Client: The target is an RNA polymerase sigma subunit from Bacillales, with this sequence: MDDQESQENQEYHVFFQEIYQTYHQPVFAFILTRVGQREIAKDLMQEVFLRAWRQIHVGYEIGRENCRFWIFRITKNLITDYYRQRTTRHKTESRIRQEAVVQGAFARSPEETYEIKRNVQRIEDAVSRLSEELRSVLILHQVGKMNSAEIGELLDIPAGTVRYRISMARKRVLLELKQNERMEEGIAVEQFGLE

My starting design is an 83-residue minibinder: PTEEERRLEAMEIARAFDRQLFPALPNGILEYLLAKYNIQIAEKKRKKAATSSPQDKANYQEEIDDLEQQAVAIEELLAERAQ

This is the structural model for those sequences.
Amino acid sequence: MDDQESQENQEYHVFFQEIYQTYHQPVFAFILTRVGQREIAKDLMQEVFLRAWRQIHVGYEIGRENCRFWIFRITKNLITDYYRQRTTRHKTESRIRQEAVVQGAFARSPEETYEIKRNVQRIEDAVSRLSEELRSVLILHQVGKMNSAEIGELLDIPAGTVRYRISMARKRVLLELKQNERMEEGIAVEQFGLE
Amino acid sequence: PTEEERRLEAMEIARAFDRQLFPALPNGILEYLLAKYNIQIAEKKRKKAATSSPQDKANYQEEIDDLEQQAVAIEELLAERAQ
């Protein structure tokens, strides 16, 4: 009895570790596309995996091949619960789409140099100004490490459309960064009297 | 443009995009990522070769292309820094 129960408990822990390692990035990225702030997305991601652990027997019975649907069901339900608890917040949350969606998503470390931090900030600002459709697929791909088929399944759109949107999102970010560099170069020329 | 021409353009855009991200990282981290990506590329190439599913082959190829493009971007950056 103790040996069999201990082996089952160890199997649940191993399975949970596999689930966490496989899905923490996709789950974080999906939440980030919905709530727009990195710290809120981190907190909600932790709650997803706490709920998954409480129900680990369900996930274990479903098996590794189908547990993605189970994890994302928990995730979607949590996001719904989050917004219901903040029903007076819908006006505030609509602003997330425009400016804060990717804040801190690309940051590597708080000890990064000032130049590295500024460059990451420029990219995050450009991504935050993308349309929701372009921003979502870019975040799911770059932050969530999801391929186009996985994103298409999650968002209910064809994989070809996902590939197109990712490429378009990258192109728009690059264009914005190039325009900003040109403006910054013009300011430097004026300040230092160069040409 | 053909589907292949669009795919090649998308890969070029993705490479340019990654080159904006990687300069934020020190060489030690870039070298770590390069080694990690090369291992992942080899694994995915083996999985692609082992499957008979056309859909699985396409998915693995997309993942391989993405990793190879990131590896090239890192290699180019490291070469530039070494000069």

What is the site like?

Consultant: It is mostly helical, mixing nonpolar target residues such as I123, L138 and V173 with polar and charged ones such as N119, Q142 and R170. Loops contribute F106, R108 and N147. All structures and binding effects here are computed estimates, untested by experiment.

Client: How would you tag P23K+P26S against the start: better, worse or tie?

Consultant: Better by far, in the prediction. The start has no reliable placement on the target, whereas this variant settles into one. Binder K23, in helix 1, grazes target N119, and S26, in the following loop, makes no lasting contact. So little contact hardly explains the gain. Proline restricts the backbone and lacks an amide hydrogen, so removing it may help this segment take a suitable shape. Both substitutions carry forward into the parent, the best design so far.

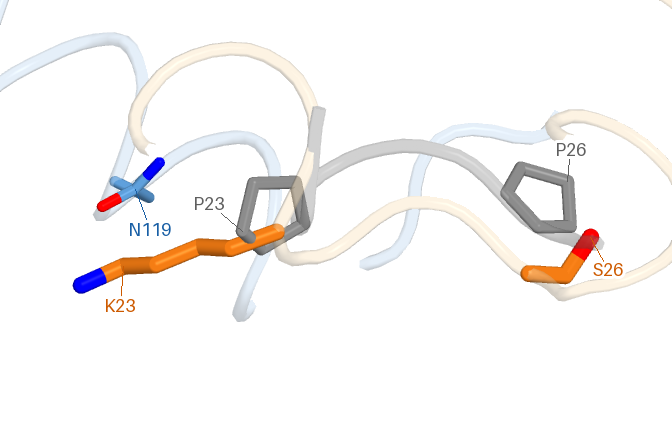
P23K+P26S near target N119, with old side chains gray, new ones orange and target residues blue. Here and below, any dashes link polar atoms that lie close in one sampled model; a bond that most other predictions lack is treated as absent in the text.

Client: Is the A10L+L21H version a better binder than that parent?

Consultant: No, it is predicted to be much poorer. In the parent's helix 1, A10 brushes target S167 and L21 rests against target F106 and I123. The variant has no dependable placement. Polar histidine probably suits those greasy partners badly, though L10 may share the blame. The parent stays.

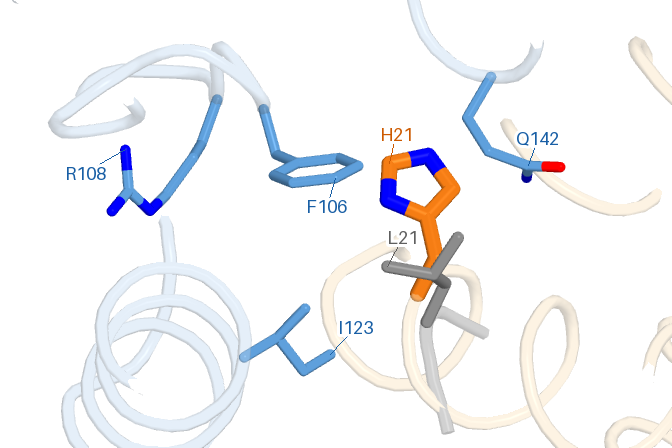
L21H with target F106, R108, I123 and Q142.

Client: Where does F17L+E62K stand relative to the parent?

Consultant: Far behind in predicted binding. Binder F17, in helix 1, nestles among target L138, Q142, R170 and V173. Binder E62, in helix 3, lies against target N147 and hydrogen-bonds to S148. The variant cannot be placed reliably. Leucine may underfill the ring's space, and lysine cannot accept hydrogen bonds as glutamate does, but this step doesn't separate those effects.

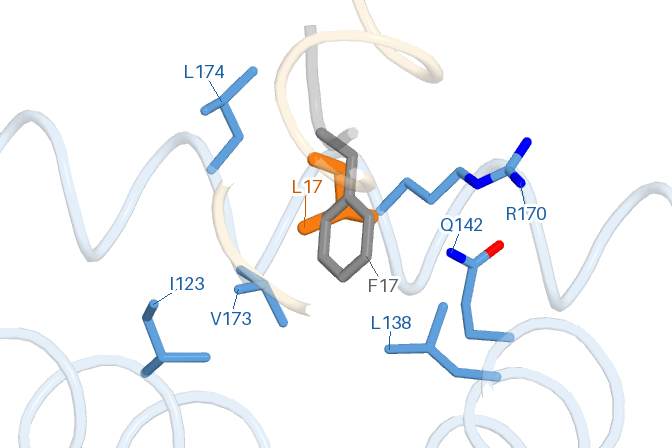
F17L with target L138, Q142, R170 and V173.

Client: True or false: F17Q+Q20E would cost the binder some binding.

Consultant: True, a large predicted loss, with no clear binding position left. In the parent, Q20 of helix 1 touches target L177 and makes a backbone hydrogen bond to N119. Trading the F17 ring for a polar amide plausibly gives up nonpolar packing, although this pair alone cannot assign the fault. Neither is kept.

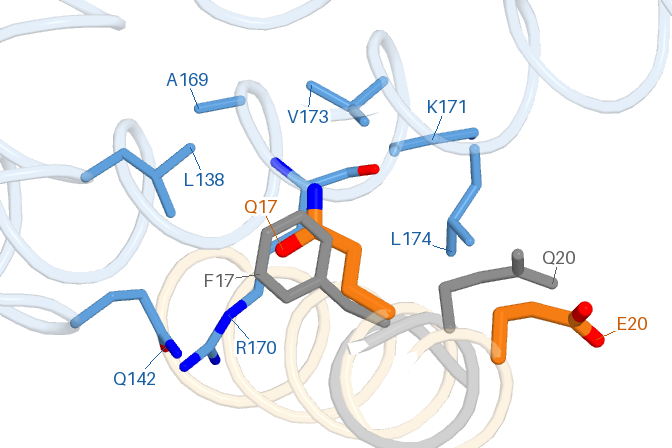
F17Q+Q20E laid onto the parent's pose, with target L138, Q142, R170 and V173.

Client: Is A10G a gain or a loss?

Consultant: A loss, by the prediction. Binder G10 skims target S167 just as alanine does, so the contacts don't explain it. Glycine's flexibility may destabilize helix 1. Alanine stays.

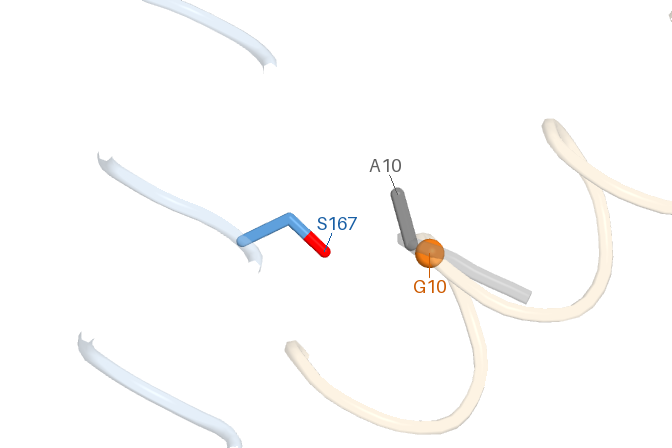
A10G beside target S167.

Client: Is I29V+N59R harmful or helpful?

Consultant: Very harmful to modelled binding. In binder helix 2, I29 has no persistent partner, while V29 just reaches target S109. In helix 3, R59 loses asparagine's light contact with target N147 and A149, and nearby E62 stops packing against S148. The long arginine may unsettle helix 3's fit, but neither substitution is isolated, and both are dropped.

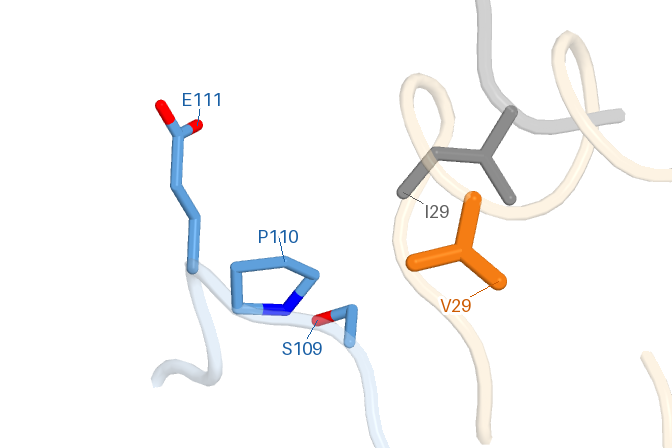
I29V with target S109, P110 and E111.

Client: Better, worse or tie for Q20E alone?

Consultant: Better, by a large predicted margin, and it joins the parent. Binder E20 keeps the backbone hydrogen bond to target N119 and the contact with L177. It also sits near target E181, a like charge that should be unfavorable, so the contacts leave the gain unexplained. The result does point to F17Q as the trouble in the earlier pair.

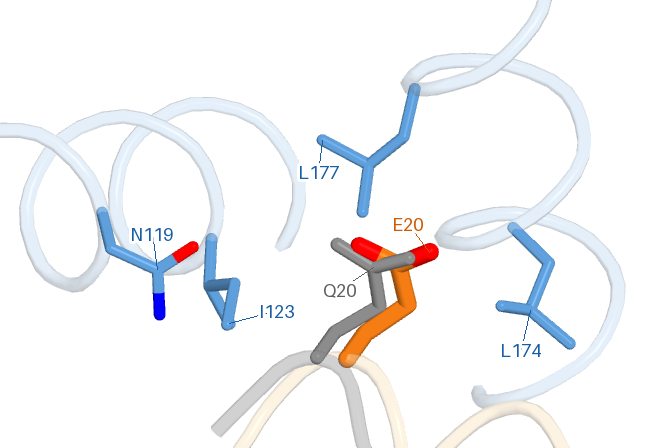
Q20E with target N119, I123, L174 and L177.

Client: Does E62S+D66H make a better binder than this new parent?

Consultant: No, a far poorer one is expected. On helix 3, E62 hydrogen-bonds to target S148 and D66 to target H141, while neither replacement holds a contact. Binder E63 also loses its bond to target N147. Serine is probably too short, and histidine may be a poor stand-in for a carboxylate. Both acids stay.

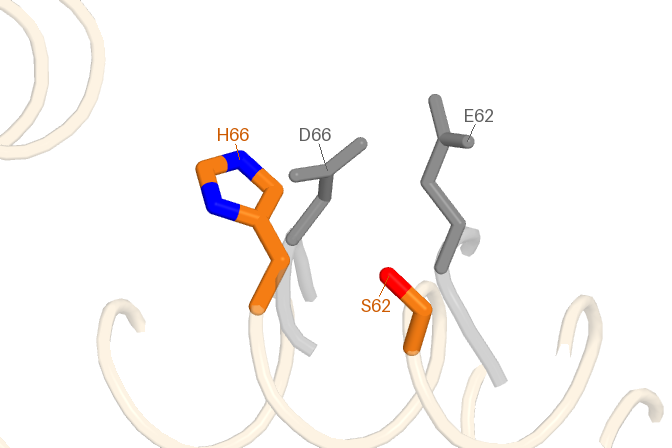
E62S+D66H with the old binder laid onto the new pose and no target residue close enough to draw.

Client: Where does A14L+D18L stand against the parent?

Consultant: Far behind, as modelled. In helix 1, L14 leans on target R170 as alanine does, while L18 loses aspartate's faint contact with Q142. New contacts elsewhere, including a salt bridge from binder D66 to target R170, don't rescue it. The cause is unclear, though leucines may be too bulky or greasy for this polar patch.

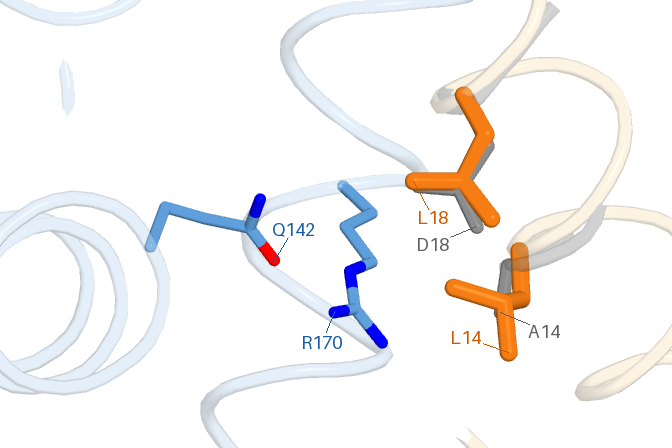
A14L+D18L with target Q142 and R170.

Client: True or false: F17Y would weaken binding.

Consultant: True, some predicted binding is lost. Binder Y17 keeps phenylalanine's partners, adds target L174 and hydrogen-bonds to Q142, but binder E20 loses its backbone bond to N119. Accommodating the hydroxyl may shift the helix, or cost more in lost hydration than the new bond repays. F17 stays.

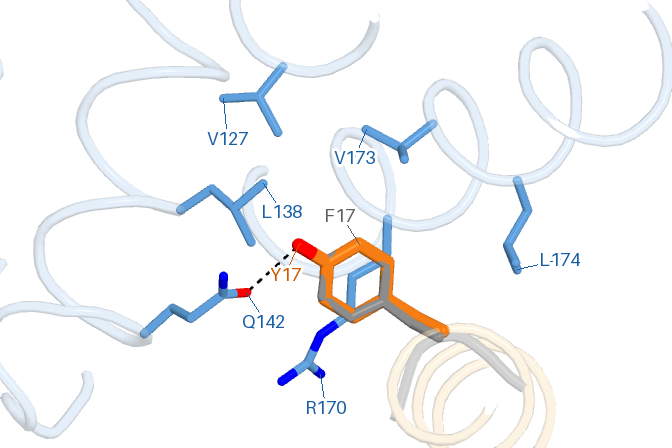
F17Y with target L138, Q142, R170, V173 and L174.

Client: Would D18Y+L33Y be a gain or a loss?

Consultant: A predicted gain, and both enter the parent. Where D18 only grazes target Q142, Y18 lies against Q142 and R170 and hydrogen-bonds to both. In helix 2, L33 has no stable contact, whereas Y33 rests on target R108 and bonds to its backbone. Tyrosine plausibly suits such long polar side chains by offering both a flat face and a hydroxyl. Either substitution could be responsible.

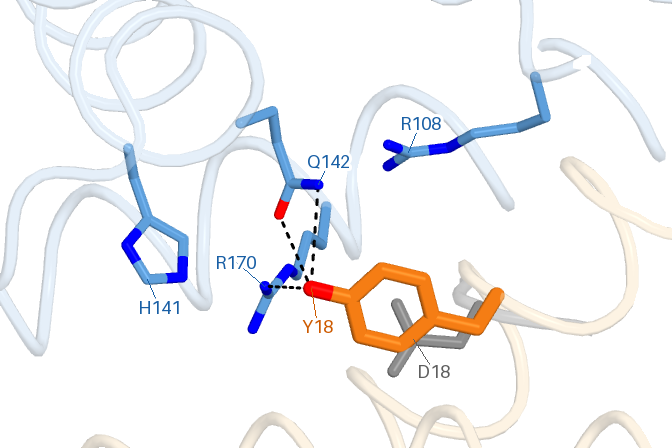
D18Y with target R108, H141, Q142 and R170.

Client: Does A10Y+F22Q harm or help?

Consultant: Neither, apparently, as predicted binding is about the same. Binder Y10 extends beyond target S167 to R163 and Y164. Further along helix 1, Q22 gives up phenylalanine's contact with target R108, and A14 loses R170. The gains and losses may cancel, and the parent stands.

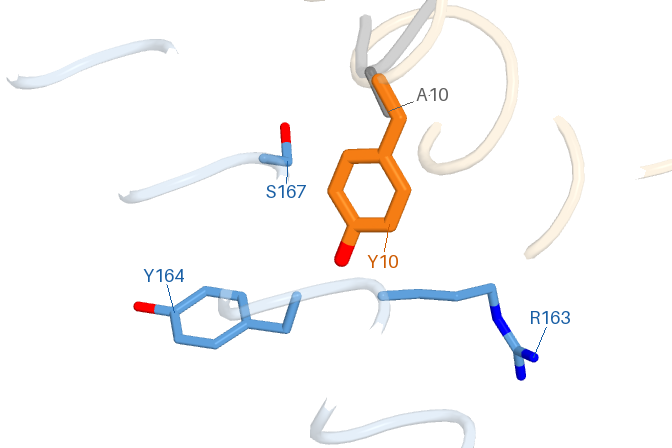
A10Y with target R163, Y164 and S167.

Client: Which tag fits Y18S: better, worse or tie?

Consultant: Roughly a tie, as computed. Binder S18 loses tyrosine's packing and hydrogen bonds with target Q142 and R170, so those appear dispensable. The earlier gain may therefore owe more to Y33, or to removing aspartate. The parent keeps Y18.

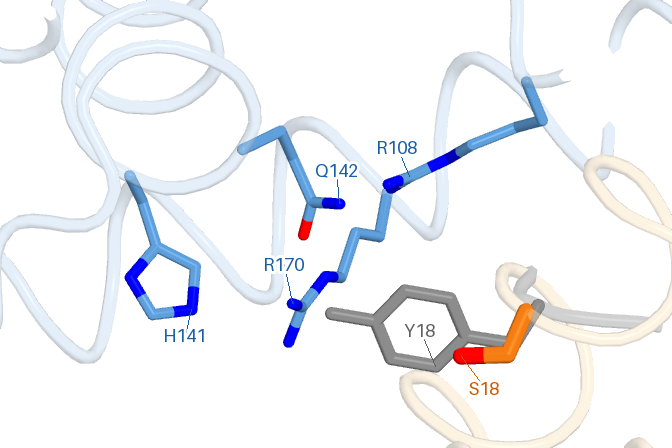
Y18S with target R108, H141, Q142 and R170.

Client: Is I13A+D66P a better binder than the parent?

Consultant: No, it is predicted to be poorer. In helix 1, I13 covers target R170 and K171, while alanine reaches only K171. Binder P66 loses aspartate's hydrogen bond to target H141 and its salt bridge with R170, and Y18's contacts thin out too. Proline may also distort helix 3, though either substitution could account for the loss.

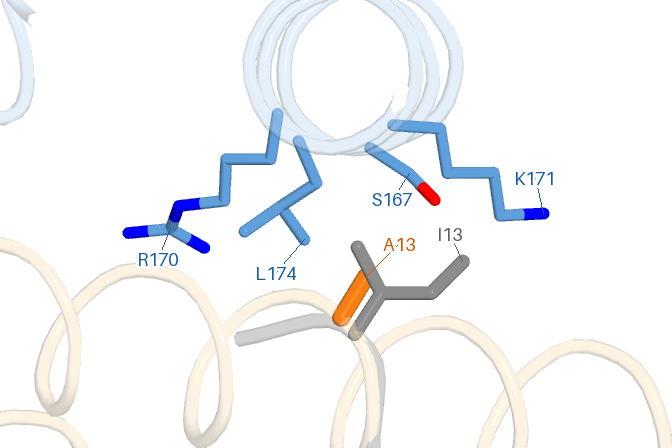
I13A with target S167, R170, K171 and L174.

Client: Where does E20F+E62Q fall relative to the parent?

Consultant: Behind it in predicted binding. Binder F20 retains the backbone bond to target N119 and the packing against L174 and L177, and also lies against E181. Binder Q62 still bonds to target S148 but lacks the salt bridge that E62 makes with R163 in this parent. The missing charge is a plausible cause, although F20 is not cleared.

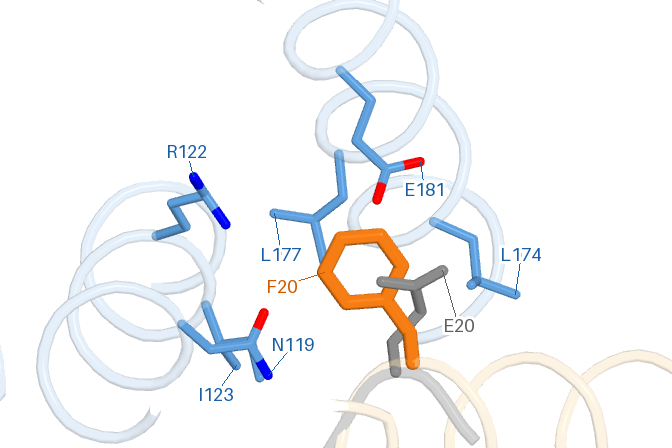
E20F with target N119, L174, L177 and E181.

Client: True or false: L25V would cost some binding.

Consultant: False, predicted binding is about unchanged. In the binder's loop, L25 touches target R108 and I116. Valine keeps R108 and exchanges I116 for S109, while binder L21 picks up R108. The loop seems to tolerate a smaller nonpolar residue, but the parent keeps leucine.

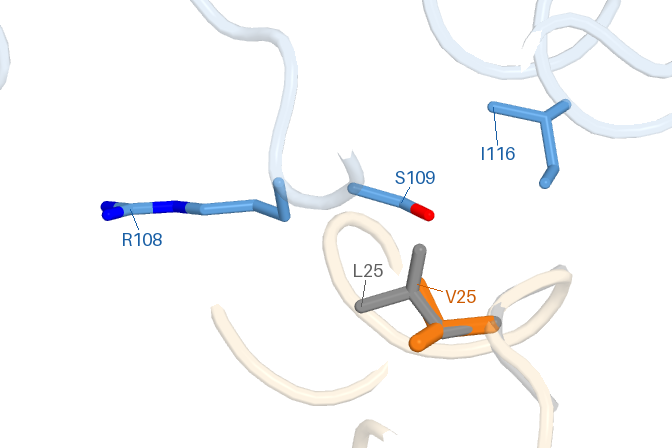
L25V with target R108, S109 and I116.

Client: Is E20A a gain or a loss?

Consultant: Seemingly neither, a wash in the prediction. Binder A20 loses the packing against target L174 and L177 but keeps the backbone bond to N119, and binder L21 gains one to N119 too. Glutamate's charge thus appears unnecessary, and its advantage over glutamine remains unexplained. E20 stays.

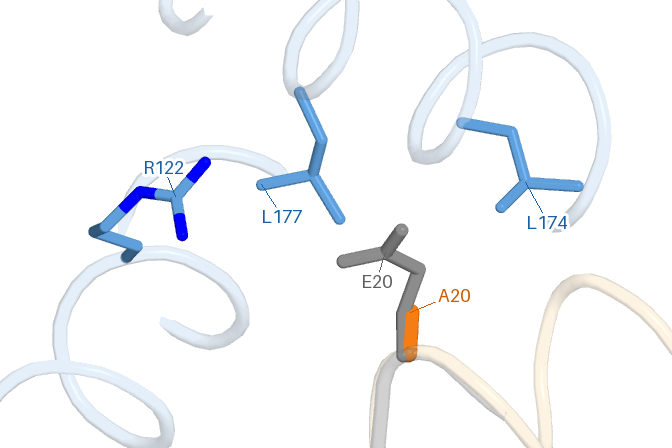
E20A with target R122, L174 and L177.

Client: Which design comes out best overall?

Consultant: The one carrying P23K+P26S, Q20E and D18Y+L33Y. It is predicted to bind far better than the start, with a confidently modelled interface: PTEEERRLEAMEIARAFYRELFKALSNGILEYYLAKYNIQIAEKKRKKAATSSPQDKANYQEEIDDLEQQAVAIEELLAERAQ

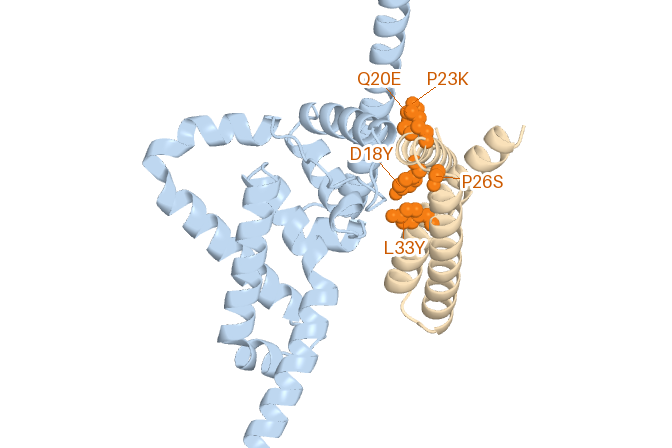
The final complex, with the target pale blue, the binder pale orange and side chains that differ from the start as orange spheres.

Client: What does this target want from a binder?

Consultant: The predictions favor a nonpolar face on binder helix 1, with F17 against target Q142, R170 and V173, L21 against F106 and I123, and I13 along R170 and K171. They also favor acids on helix 3, with E62 meeting target S148 and R163, and D66 meeting H141 and R170. The case for F17 is firmest, since even tyrosine falls short, while the others rest on paired substitutions.

They further favor replacing the prolines at binder positions 23 and 26, and probably a tyrosine at 33 against target R108. Position 20 accepts glutamate or alanine, 18 tyrosine or serine, and 25 leucine or valine. They argue against glycine at 10, polar residues at 17 or 21, removing the acids at 62 and 66, and the pairs A14L+D18L and I29V+N59R.